Editing a minibinder against coenzyme PQQ synthesis protein D

Target, PqqD from Aliiruegeria: MNATYATTDGVLESKLGDETVLLDMESGQYFGLDPVGSFVWHGLKDGKAPAEIIARLSEEFTDVPDSARADVVTFLRELAEKKLISPNA

Starting binder, 85 residues: SSEEYSEKVLKAMKKMLESREEIIEKLGRQAKEKAEKLGGGIIVSFKPPPLSKEEHKNLLELFAEIYKEARERFPEYFDKYRRKQ

Predicted starting complex, target first:
């Protein structure tokens, strides 16, 4: 599926090298994203579908495991559960 | 413009600093669980009082410093994948 996602309004970012920290002002929750998580998050903000983001992982990172697609899908579910993203209509 | 800290922001920053070690340990536990299960995000919850966007940014920068300290303390759990140079 090539659905895209919107990131939630009112989420503040600060970059820490290849990582990102987030604050959702509505929930009061703070998050830390590792380099892969940060890459996925910013791909979504740029309007890329998850399939496109996953396809680019091996271009951006070394030693990407065969499980990378499943790992990204799991991470997307976590973001949605935390209300940081939602599917676009 | 200049950094002006309201009494609300100073109180929230003090509370976060008082919880610094607890936050670092929580970040470490979550990072370890993610490393064992292949993950990409870590959650710590802190709910400040209502603040302006710039006031929230100051608190986020403090959290970023605490996150950096957690990464330095538990590097084995945070450095799973490396970006290509």
């Amino acid at each position: 599926m090539n659905a895209t996602y919107a990131t939630t309004d009112g989420v503040l970012e600060s970059k820490l090298g290849d990582e990102t920290v987030l604050l959702d002002m509505e929930s009061g929750q703070y998050f830390g994203l590792d380099p892969v998580g940060s890459f996925v998050w910013h791909g979504l903000k740029d309007g890329k579908a998850p399939a496109e983001i996953i396809a680019r992982l091996s271009e951006e990172f070394t030693d990407v495991p065969d499980s990378a697609r499943a790992d990204v899908v799991t991470f997307l579910r976590e973001l949605a559960e935390k209300k940081l993203i939602s599917p676009n209509a | 413009s200049s950094e002006e800290y309201s009494e609300k922001v100073l109180k929230a920053m003090k509370k976060m600093l008082e919880s610094r070690e607890e936050i670092i340990e929580k970040l470490g536990r979550q990072a370890k669980e993610k490393a064992e299960k292949l993950g990409g995000g870590i959650i710590v919850s802190f709910k400040p009082p209502p603040l302006s966007k710039e006031e929230h940014k100051n608190l986020l920068e403090l959290f970023a410093e605490i996150y950096k300290e957690a990464r330095e303390r538990f590097p084995e759990y945070f450095d799973k994948y490396r970006r290509k140079q």

The site centered on the target strand running from Gly28 to Leu33, which paired with the binder's short strand. On one side, target Leu12, Val21, Leu23 and Tyr30 formed a hydrophobic patch under the binder's second helix. On the other lay target helices bearing Val36, Asp71, Phe75 and Glu78, while the binder's tail reached target Glu60 through Pro65.

The structures and binding effects described here were computed, so they are plausible estimates rather than measurements. Each step edited the binder and was compared with the reference, the best design up to that point.

Step 1 combined p.Val44Asp, p.Phe46Ile and p.Lys53Gln, and predicted affinity was lower. Val44 and Phe46 had made backbone hydrogen bonds to target Tyr30 and Gly28. Both disappeared, as did the bond from binder Ile42 to target Gly32, while residue 53 moved from target Leu12 to Met25. Aspartate is a poor strand former and may have loosened the pairing.

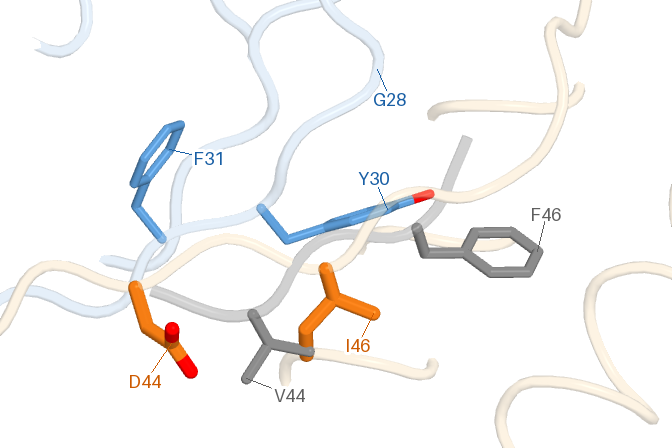
Edits p.Phe46Ile and p.Val44Asp near target Gly28, Tyr30 and Phe31, with old side chains gray, new ones orange and target residues blue. Here and below, any dashes link polar atoms that lie close in one sampled model; the text follows the consensus of the predictions, so the two can differ.

Step 2, p.Gly39Arg with p.Ser45Leu, was predicted to be harmless but no improvement. Where glycine had grazed target Asp34, arginine lay against Phe75 and formed a salt bridge with Glu78. Leu45 lost serine's faint contact with target Gln29. An exposed salt bridge often gains little over hydration, and the reference stayed.

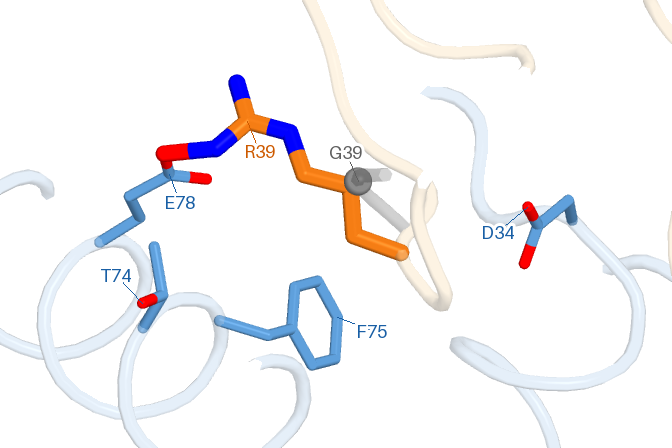
Edit p.Gly39Arg with target Asp34, Phe75 and Glu78.

With p.Val44Ser, p.Ala64Tyr and p.Arg83Glu in step 3, the modelled interface deteriorated sharply. Ser44 lost the backbone bond to target Tyr30, and neighboring strand contacts went too. Glu83 gave up arginine's salt bridge with target Glu60 and put a negative charge near Asp18. These changes probably outweighed the fuller contact of Tyr64 with target Leu16 and Val21.

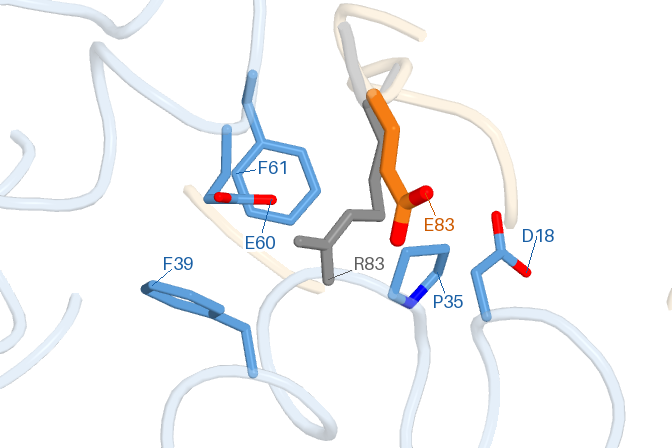
Edit p.Arg83Glu with target Asp18, Glu60 and Phe61.

Step 4 introduced p.Val44Tyr, p.Lys47Glu and p.Leu60Ala and was computed to be strongly unfavorable. The binder could no longer be placed reliably. Leu60 had filled the patch around target Leu12, Val21, Leu23 and Tyr30, which alanine would leave largely empty. However, strand residue 44 also changed, as did residue 47 near target Ser27.

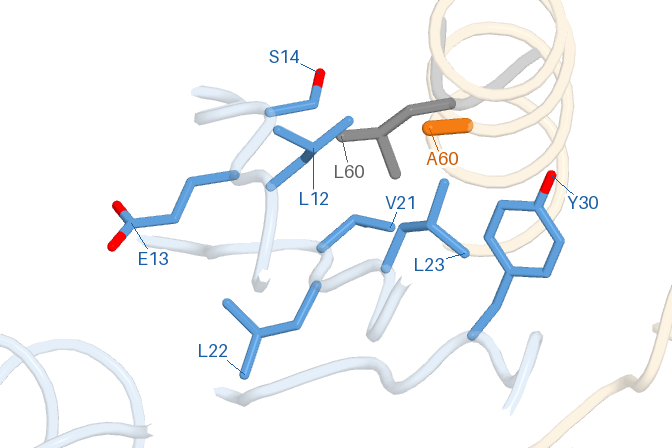
Edit p.Leu60Ala with target Leu12, Val21, Leu23 and Tyr30.

Predicted affinity was much lower in step 5, which paired p.Leu38Ala with p.Phe63Leu. Alanine hardly reached target Asp71, against which leucine had rested. Leu63 still met target Val21 and Tyr30, though perhaps less snugly than an aromatic ring. Elsewhere, binder Asp79 came near the similarly charged target Glu19, and binder Lys53 left target Leu12.

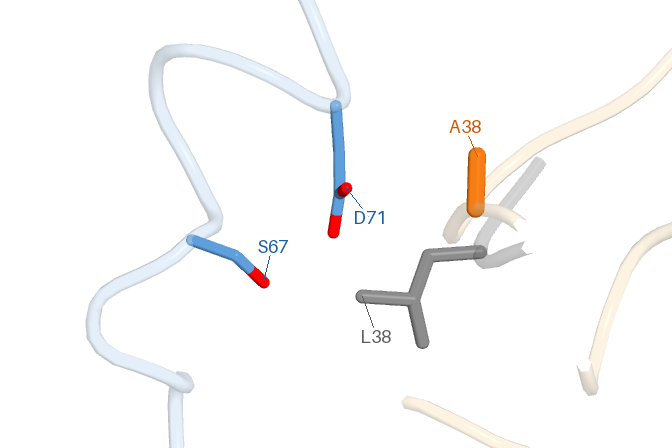
Edit p.Leu38Ala with target Ser67 and Asp71.

Step 6 tried p.Lys34Tyr, p.Ser45Ile and p.Lys84Phe, and the modelled interface was about as good as before. Tyr34 lost the salt bridge to target Glu78, while Ile45 settled against Gln29. Phe84 exchanged lysine's contacts along target Ser58 to Thr62 for one with Val36. Either gains and losses balanced or these contacts mattered little, and the edits were dropped.

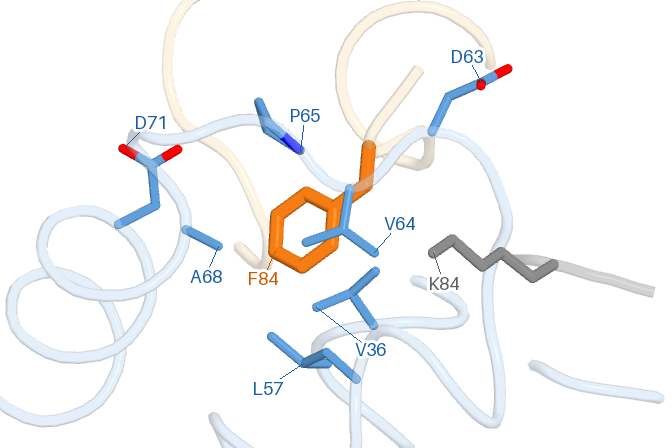
Edit p.Lys84Phe with target Val36, Val64 and Pro65, the old binder laid onto the new pose.

The edits of step 7, p.Lys47His and p.Tyr67Lys, were predicted to be harmful. Tyr67 had hydrogen bonded to target Glu19 and covered Val21 and Gly32. Lysine stayed against the latter two, made a salt bridge with Glu19 and bonded to the Leu33 backbone, while His47 bonded to the backbone of target Ser27. The added polar contacts did not explain the result, but a flexible chain may have covered this surface less well than a ring.

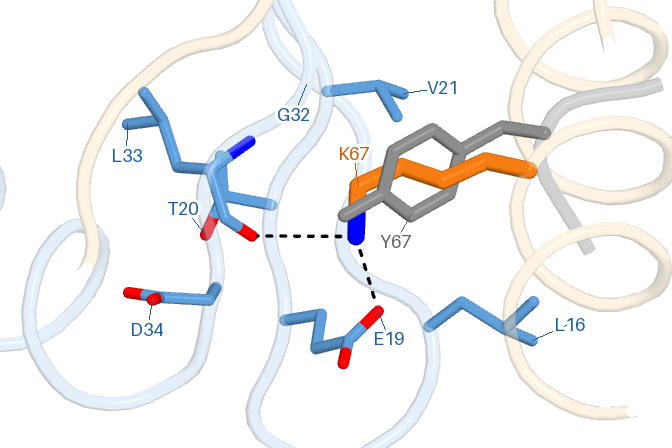
Edit p.Tyr67Lys with target Glu19, Val21, Gly32 and Leu33.

In step 8, p.Lys34Arg, p.His56Tyr and p.Lys84Phe left predicted affinity essentially unchanged. Arg34 preserved the salt bridge with target Glu78, and Tyr56 rested on Leu23 and Met25 as histidine had. This time Phe84 stayed along target Glu59 to Thr62, keeping the backbone bond to Glu60, which needs no particular side chain. The reference was retained.

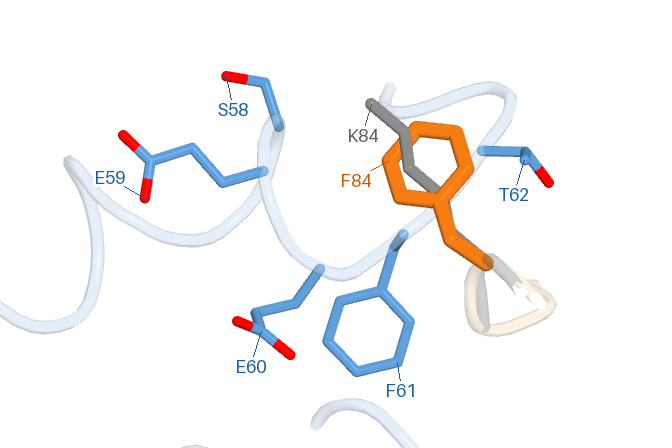
Edit p.Lys84Phe with target Ser58 through Thr62.

Step 9 brought p.Ser45Thr and p.Tyr81Asp, and the modelled interface improved. The contacts offered little explanation. Thr45 only brushed target Gly28 and Gln29, and Asp81 traded tyrosine's contact with target Pro65 for a position near the negatively charged Asp18. Binder Arg82 did gain contact with target Phe61, and threonine's branched side chain may have steadied the strand. Both edits entered the new reference.

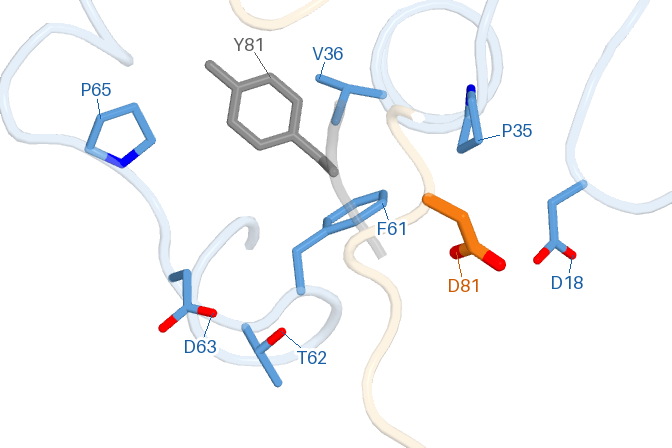
Edit p.Tyr81Asp with target Asp18, Phe61 and Pro65.

Step 10, made of p.Thr45Ala, p.Leu60Met and p.Tyr67Pro, was predicted to be very harmful and gave no trustworthy binding arrangement. Proline removed the ring that had lain over target Leu16, Glu19 and Val21, and could also have disrupted the helix. Alongside that edit and the loss of threonine from the strand, methionine's fit in the Leu60 patch could not be judged.

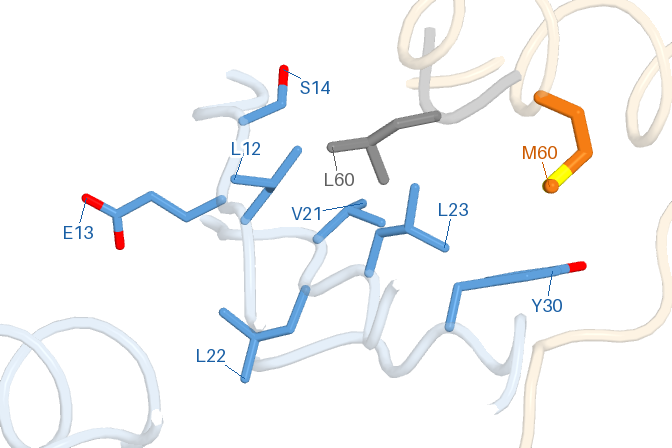
Edit p.Leu60Met with target Leu12, Val21, Leu23 and Tyr30.

For p.Lys68Tyr and p.Arg82Lys in step 11, predicted affinity was lower. Tyr68 scarcely touched target Leu16, where lysine had rested. Arg82 had lain against target Phe61 and hydrogen bonded to Thr62, but Lys82 held no lasting contact. Keeping the positive charge did not keep this part of the tail in place.

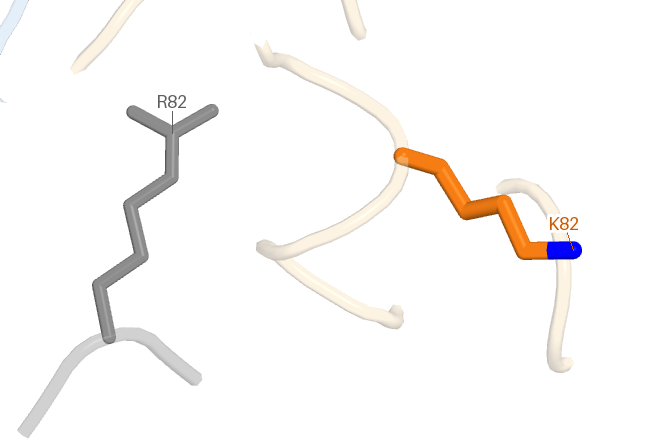
Edit p.Arg82Lys, the old binder laid onto the new pose, with no target residue near enough to be drawn.

Step 12 combined p.Lys57Phe, p.Phe63Leu and p.Arg71Ala and was computed to be highly unfavorable, with the binder's position left uncertain. Lys57 had only skimmed target Leu12, but the other edits removed the ring over target Val21 and Tyr30 and the salt bridge to Glu19. Leucine at 63 had again accompanied a large loss, though again not alone.

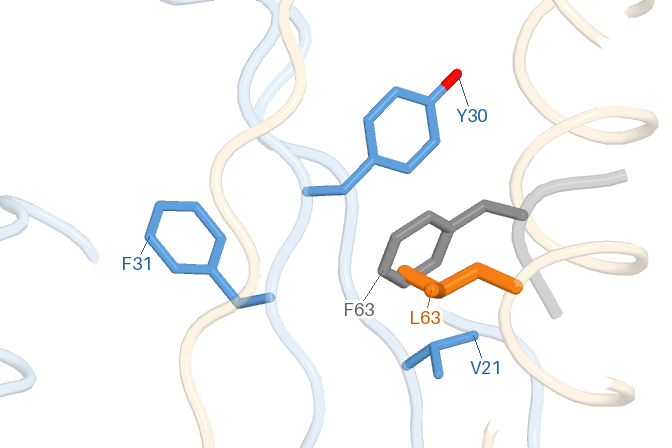
Edit p.Phe63Leu with target Val21, Tyr30 and Phe31.

The modelled interface deteriorated greatly in step 13, with p.Thr45Val, p.Leu60Phe and p.Lys84Leu. Val45 remained marginal at target Gln29, and Leu84 kept the backbone bond to target Glu60 but lost the one to Ser58. Phe60 touched the same target residues as leucine, yet binder Phe46 lost its backbone bond to target Gly28 and binder Lys53 left target Leu12. The bulkier ring may have pushed its neighbors out of position.

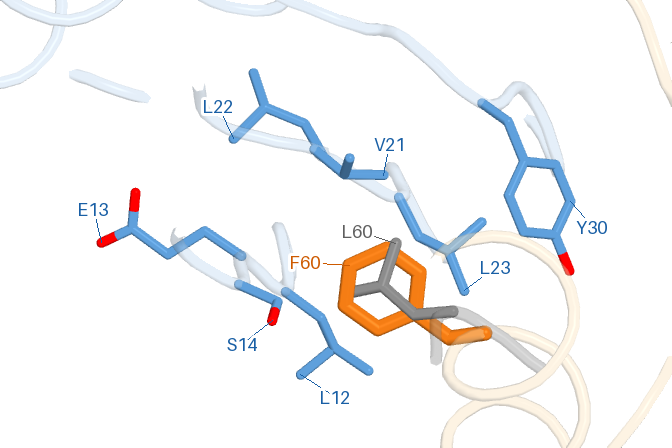
Edit p.Leu60Phe with target Leu12, Val21, Leu23 and Tyr30.

Step 14 made p.Lys47Asp, p.Phe63His and p.Lys68Glu, and predicted affinity fell steeply. No dependable complex emerged. Histidine offered a smaller, polar ring where phenylalanine had met target Val21 and Tyr30. Replacing the lysines near target Ser27 and Leu16 with acids may also have repelled an already acidic target.

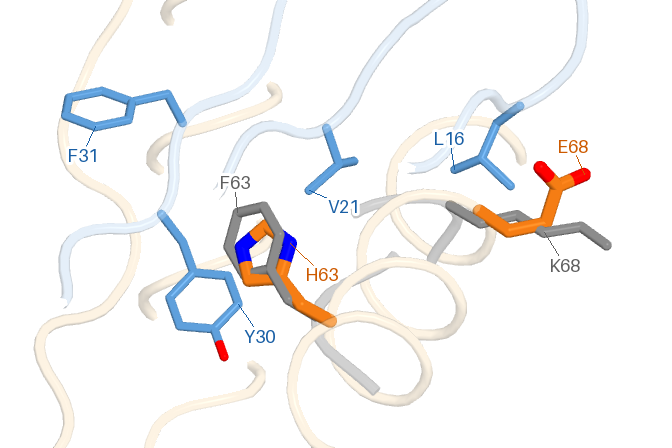
Edits p.Phe63His and p.Lys68Glu with target Leu16, Val21, Tyr30 and Phe31.

Step 15, p.Gly39Asn with p.His56Arg, was computed to be markedly unfavorable. Asn39 leaned on target Asp34, whereas glycine had lightly touched Asp34, Val36, Gly37 and Phe75. Arg56 kept histidine's contact with target Met25 but lost Leu23, and the backbone bond from binder Phe46 to target Gly28 broke. Either edit could have disturbed the strand pairing.

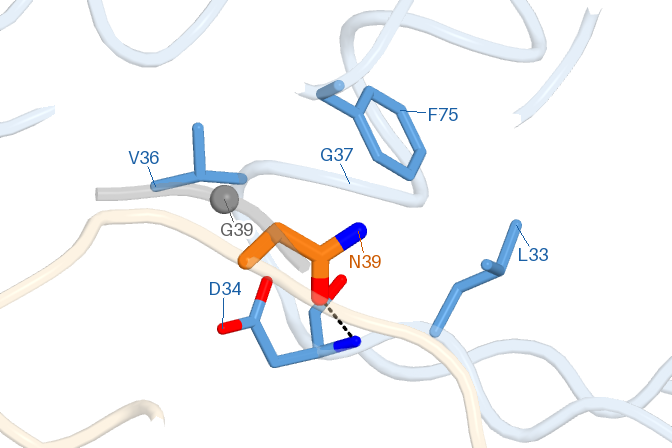
Edit p.Gly39Asn with target Asp34, Val36, Gly37 and Phe75.

Step 16 joined p.Gly41Pro, p.His56Arg and p.Asp81Tyr, and predicted affinity was higher. Glycine had made little contact, but Pro41 nestled among target Val36, Gly37, Asp71, Val72 and Phe75. Arg56 lay against target Leu23 and Gly28 and formed hydrogen bonds with Met25 and Tyr30. The restored Tyr81 covered target Val36, Phe61, Val64 and Pro65 in place of an acid near Asp18.

The binder also shifted, and its strand slid two residues along the target's. Binder Ile42, Val44 and Phe46 now paired with target Asp34, Gly32 and Tyr30, respectively, while binder Met16 left target Tyr30. Proline's rigid, hydrophobic ring may have favored this arrangement, which would help explain why Arg56 fared differently than in step 15, but no edit was tested alone. All three were carried into the new reference.

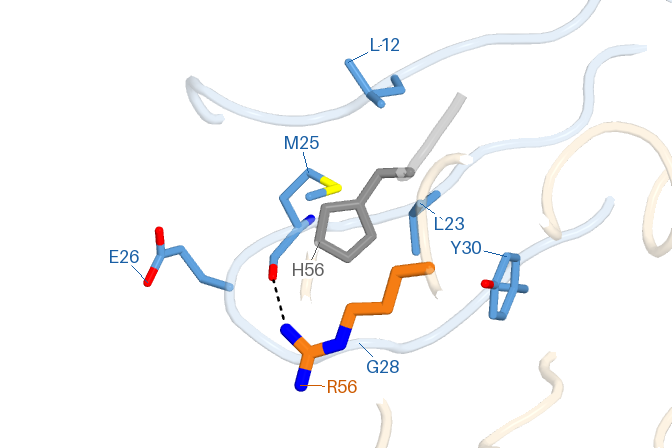
Edit p.His56Arg with target Leu23, Met25, Gly28 and Tyr30.

In step 17, p.Lys53Leu, p.Lys57Tyr and p.Tyr81Met were predicted to be harmless, without displacing the reference. Leu53 lost a salt bridge with target Glu26 but stayed on Met25, and Tyr57 met target Leu12 and Met25 as lysine had. Met81 covered the same hydrophobic surface as tyrosine, suggesting that a ring was not required there.

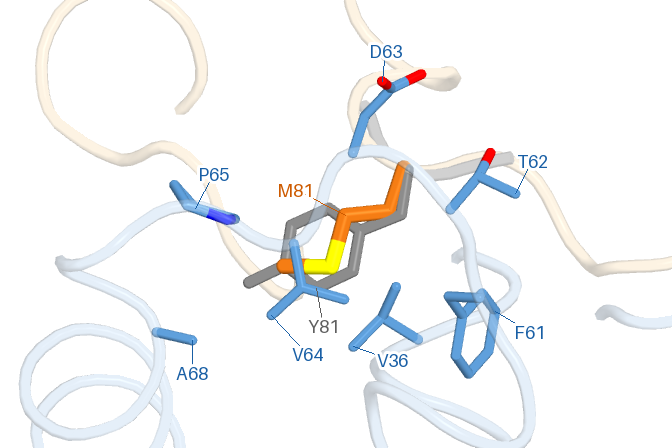
Edit p.Tyr81Met with target Val36, Phe61, Val64 and Pro65.

Step 18 tested p.Pro41Leu, p.Val44Phe and p.Lys84Arg, and the modelled interface deteriorated. Leu41 left proline's niche for target Phe31, Phe75, Glu78 and Leu79. Phe44 paired with target Tyr30 instead of Gly32, and binder Ile42 lost its bonds to target Asp34. The strand had apparently slipped back, and the added hydrogen bonds from Arg84 to target Ser58 and Phe61 did not compensate.

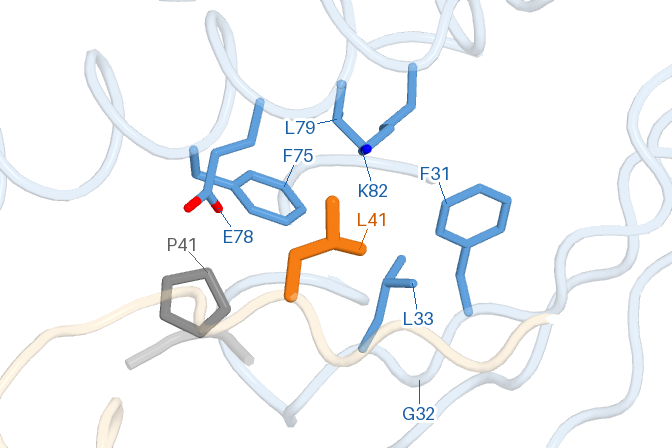
Edit p.Pro41Leu with target Phe31, Phe75, Glu78 and Leu79, the old binder laid onto the new pose.

Step 19 applied p.Leu51Gly, p.Leu60Asp and p.Lys84Ala, and predicted affinity was far lower. Gly51 lost a faint contact with target Tyr30, while Ala84 still met target Glu60 through its backbone. Asp60 hydrogen bonded to target Tyr30 but abandoned Leu12 and Ser14, and binder Glu61 also lost its bond to target Ser14. Placing a charge on this hydrophobic patch was probably costly.

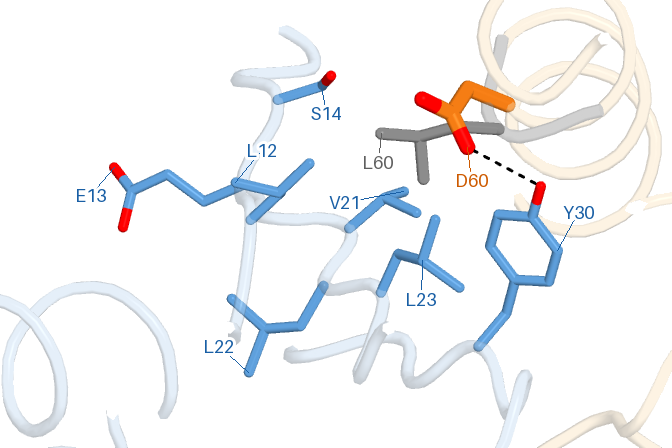
Edit p.Leu60Asp with target Leu12, Ser14 and Tyr30.

The best design overall was the reference from step 16, with a confidently modelled interface and much higher predicted affinity than the start. It carried p.Gly41Pro, p.Ser45Thr and p.His56Arg, with position 81 back at tyrosine.

Final binder: SSEEYSEKVLKAMKKMLESREEIIEKLGRQAKEKAEKLGGPIIVTFKPPPLSKEERKNLLELFAEIYKEARERFPEYFDKYRRKQ

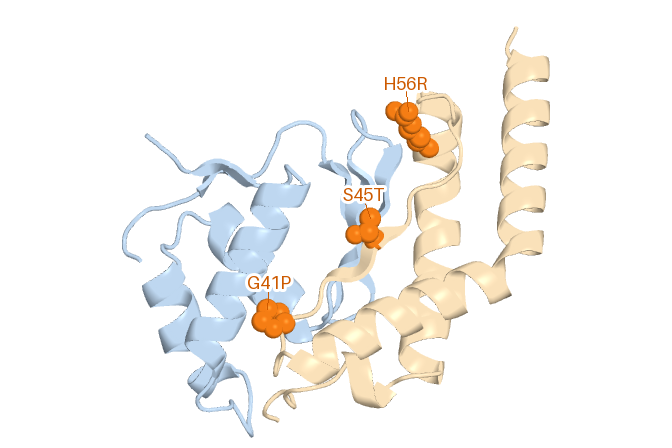
The whole final complex, with the target pale blue, the binder pale orange and side chains that differ from the start as orange spheres.

Because edits always came in groups, the preferences at single positions remained inferences. The predictions favored a binder strand paired with target Tyr30, Gly32 and Asp34, preceded by a compact proline at 41 between target Val36 and Phe75. They favored valine at 44, where every replacement accompanied a loss, and threonine at 45, which finally rested on target Gln29 and Phe31 and hydrogen bonded to Lys82.

On the binder's second helix, they favored leucine at 60 and phenylalanine at 63 over the hydrophobic patch, with Tyr67 and Arg71 engaging target Glu19. Arginine at 56 suited the target's Met25 loop in the shifted arrangement. There, tyrosine or methionine served at binder position 81, while positions 53 and 57 tolerated hydrophobic replacements. The changes to avoid were those that loosened the strand pairing, resized Leu60 or gave it a charge, or removed the aromatic rings at 63 and 67. Extra salt bridges and hydrogen bonds did not by themselves ensure higher predicted affinity.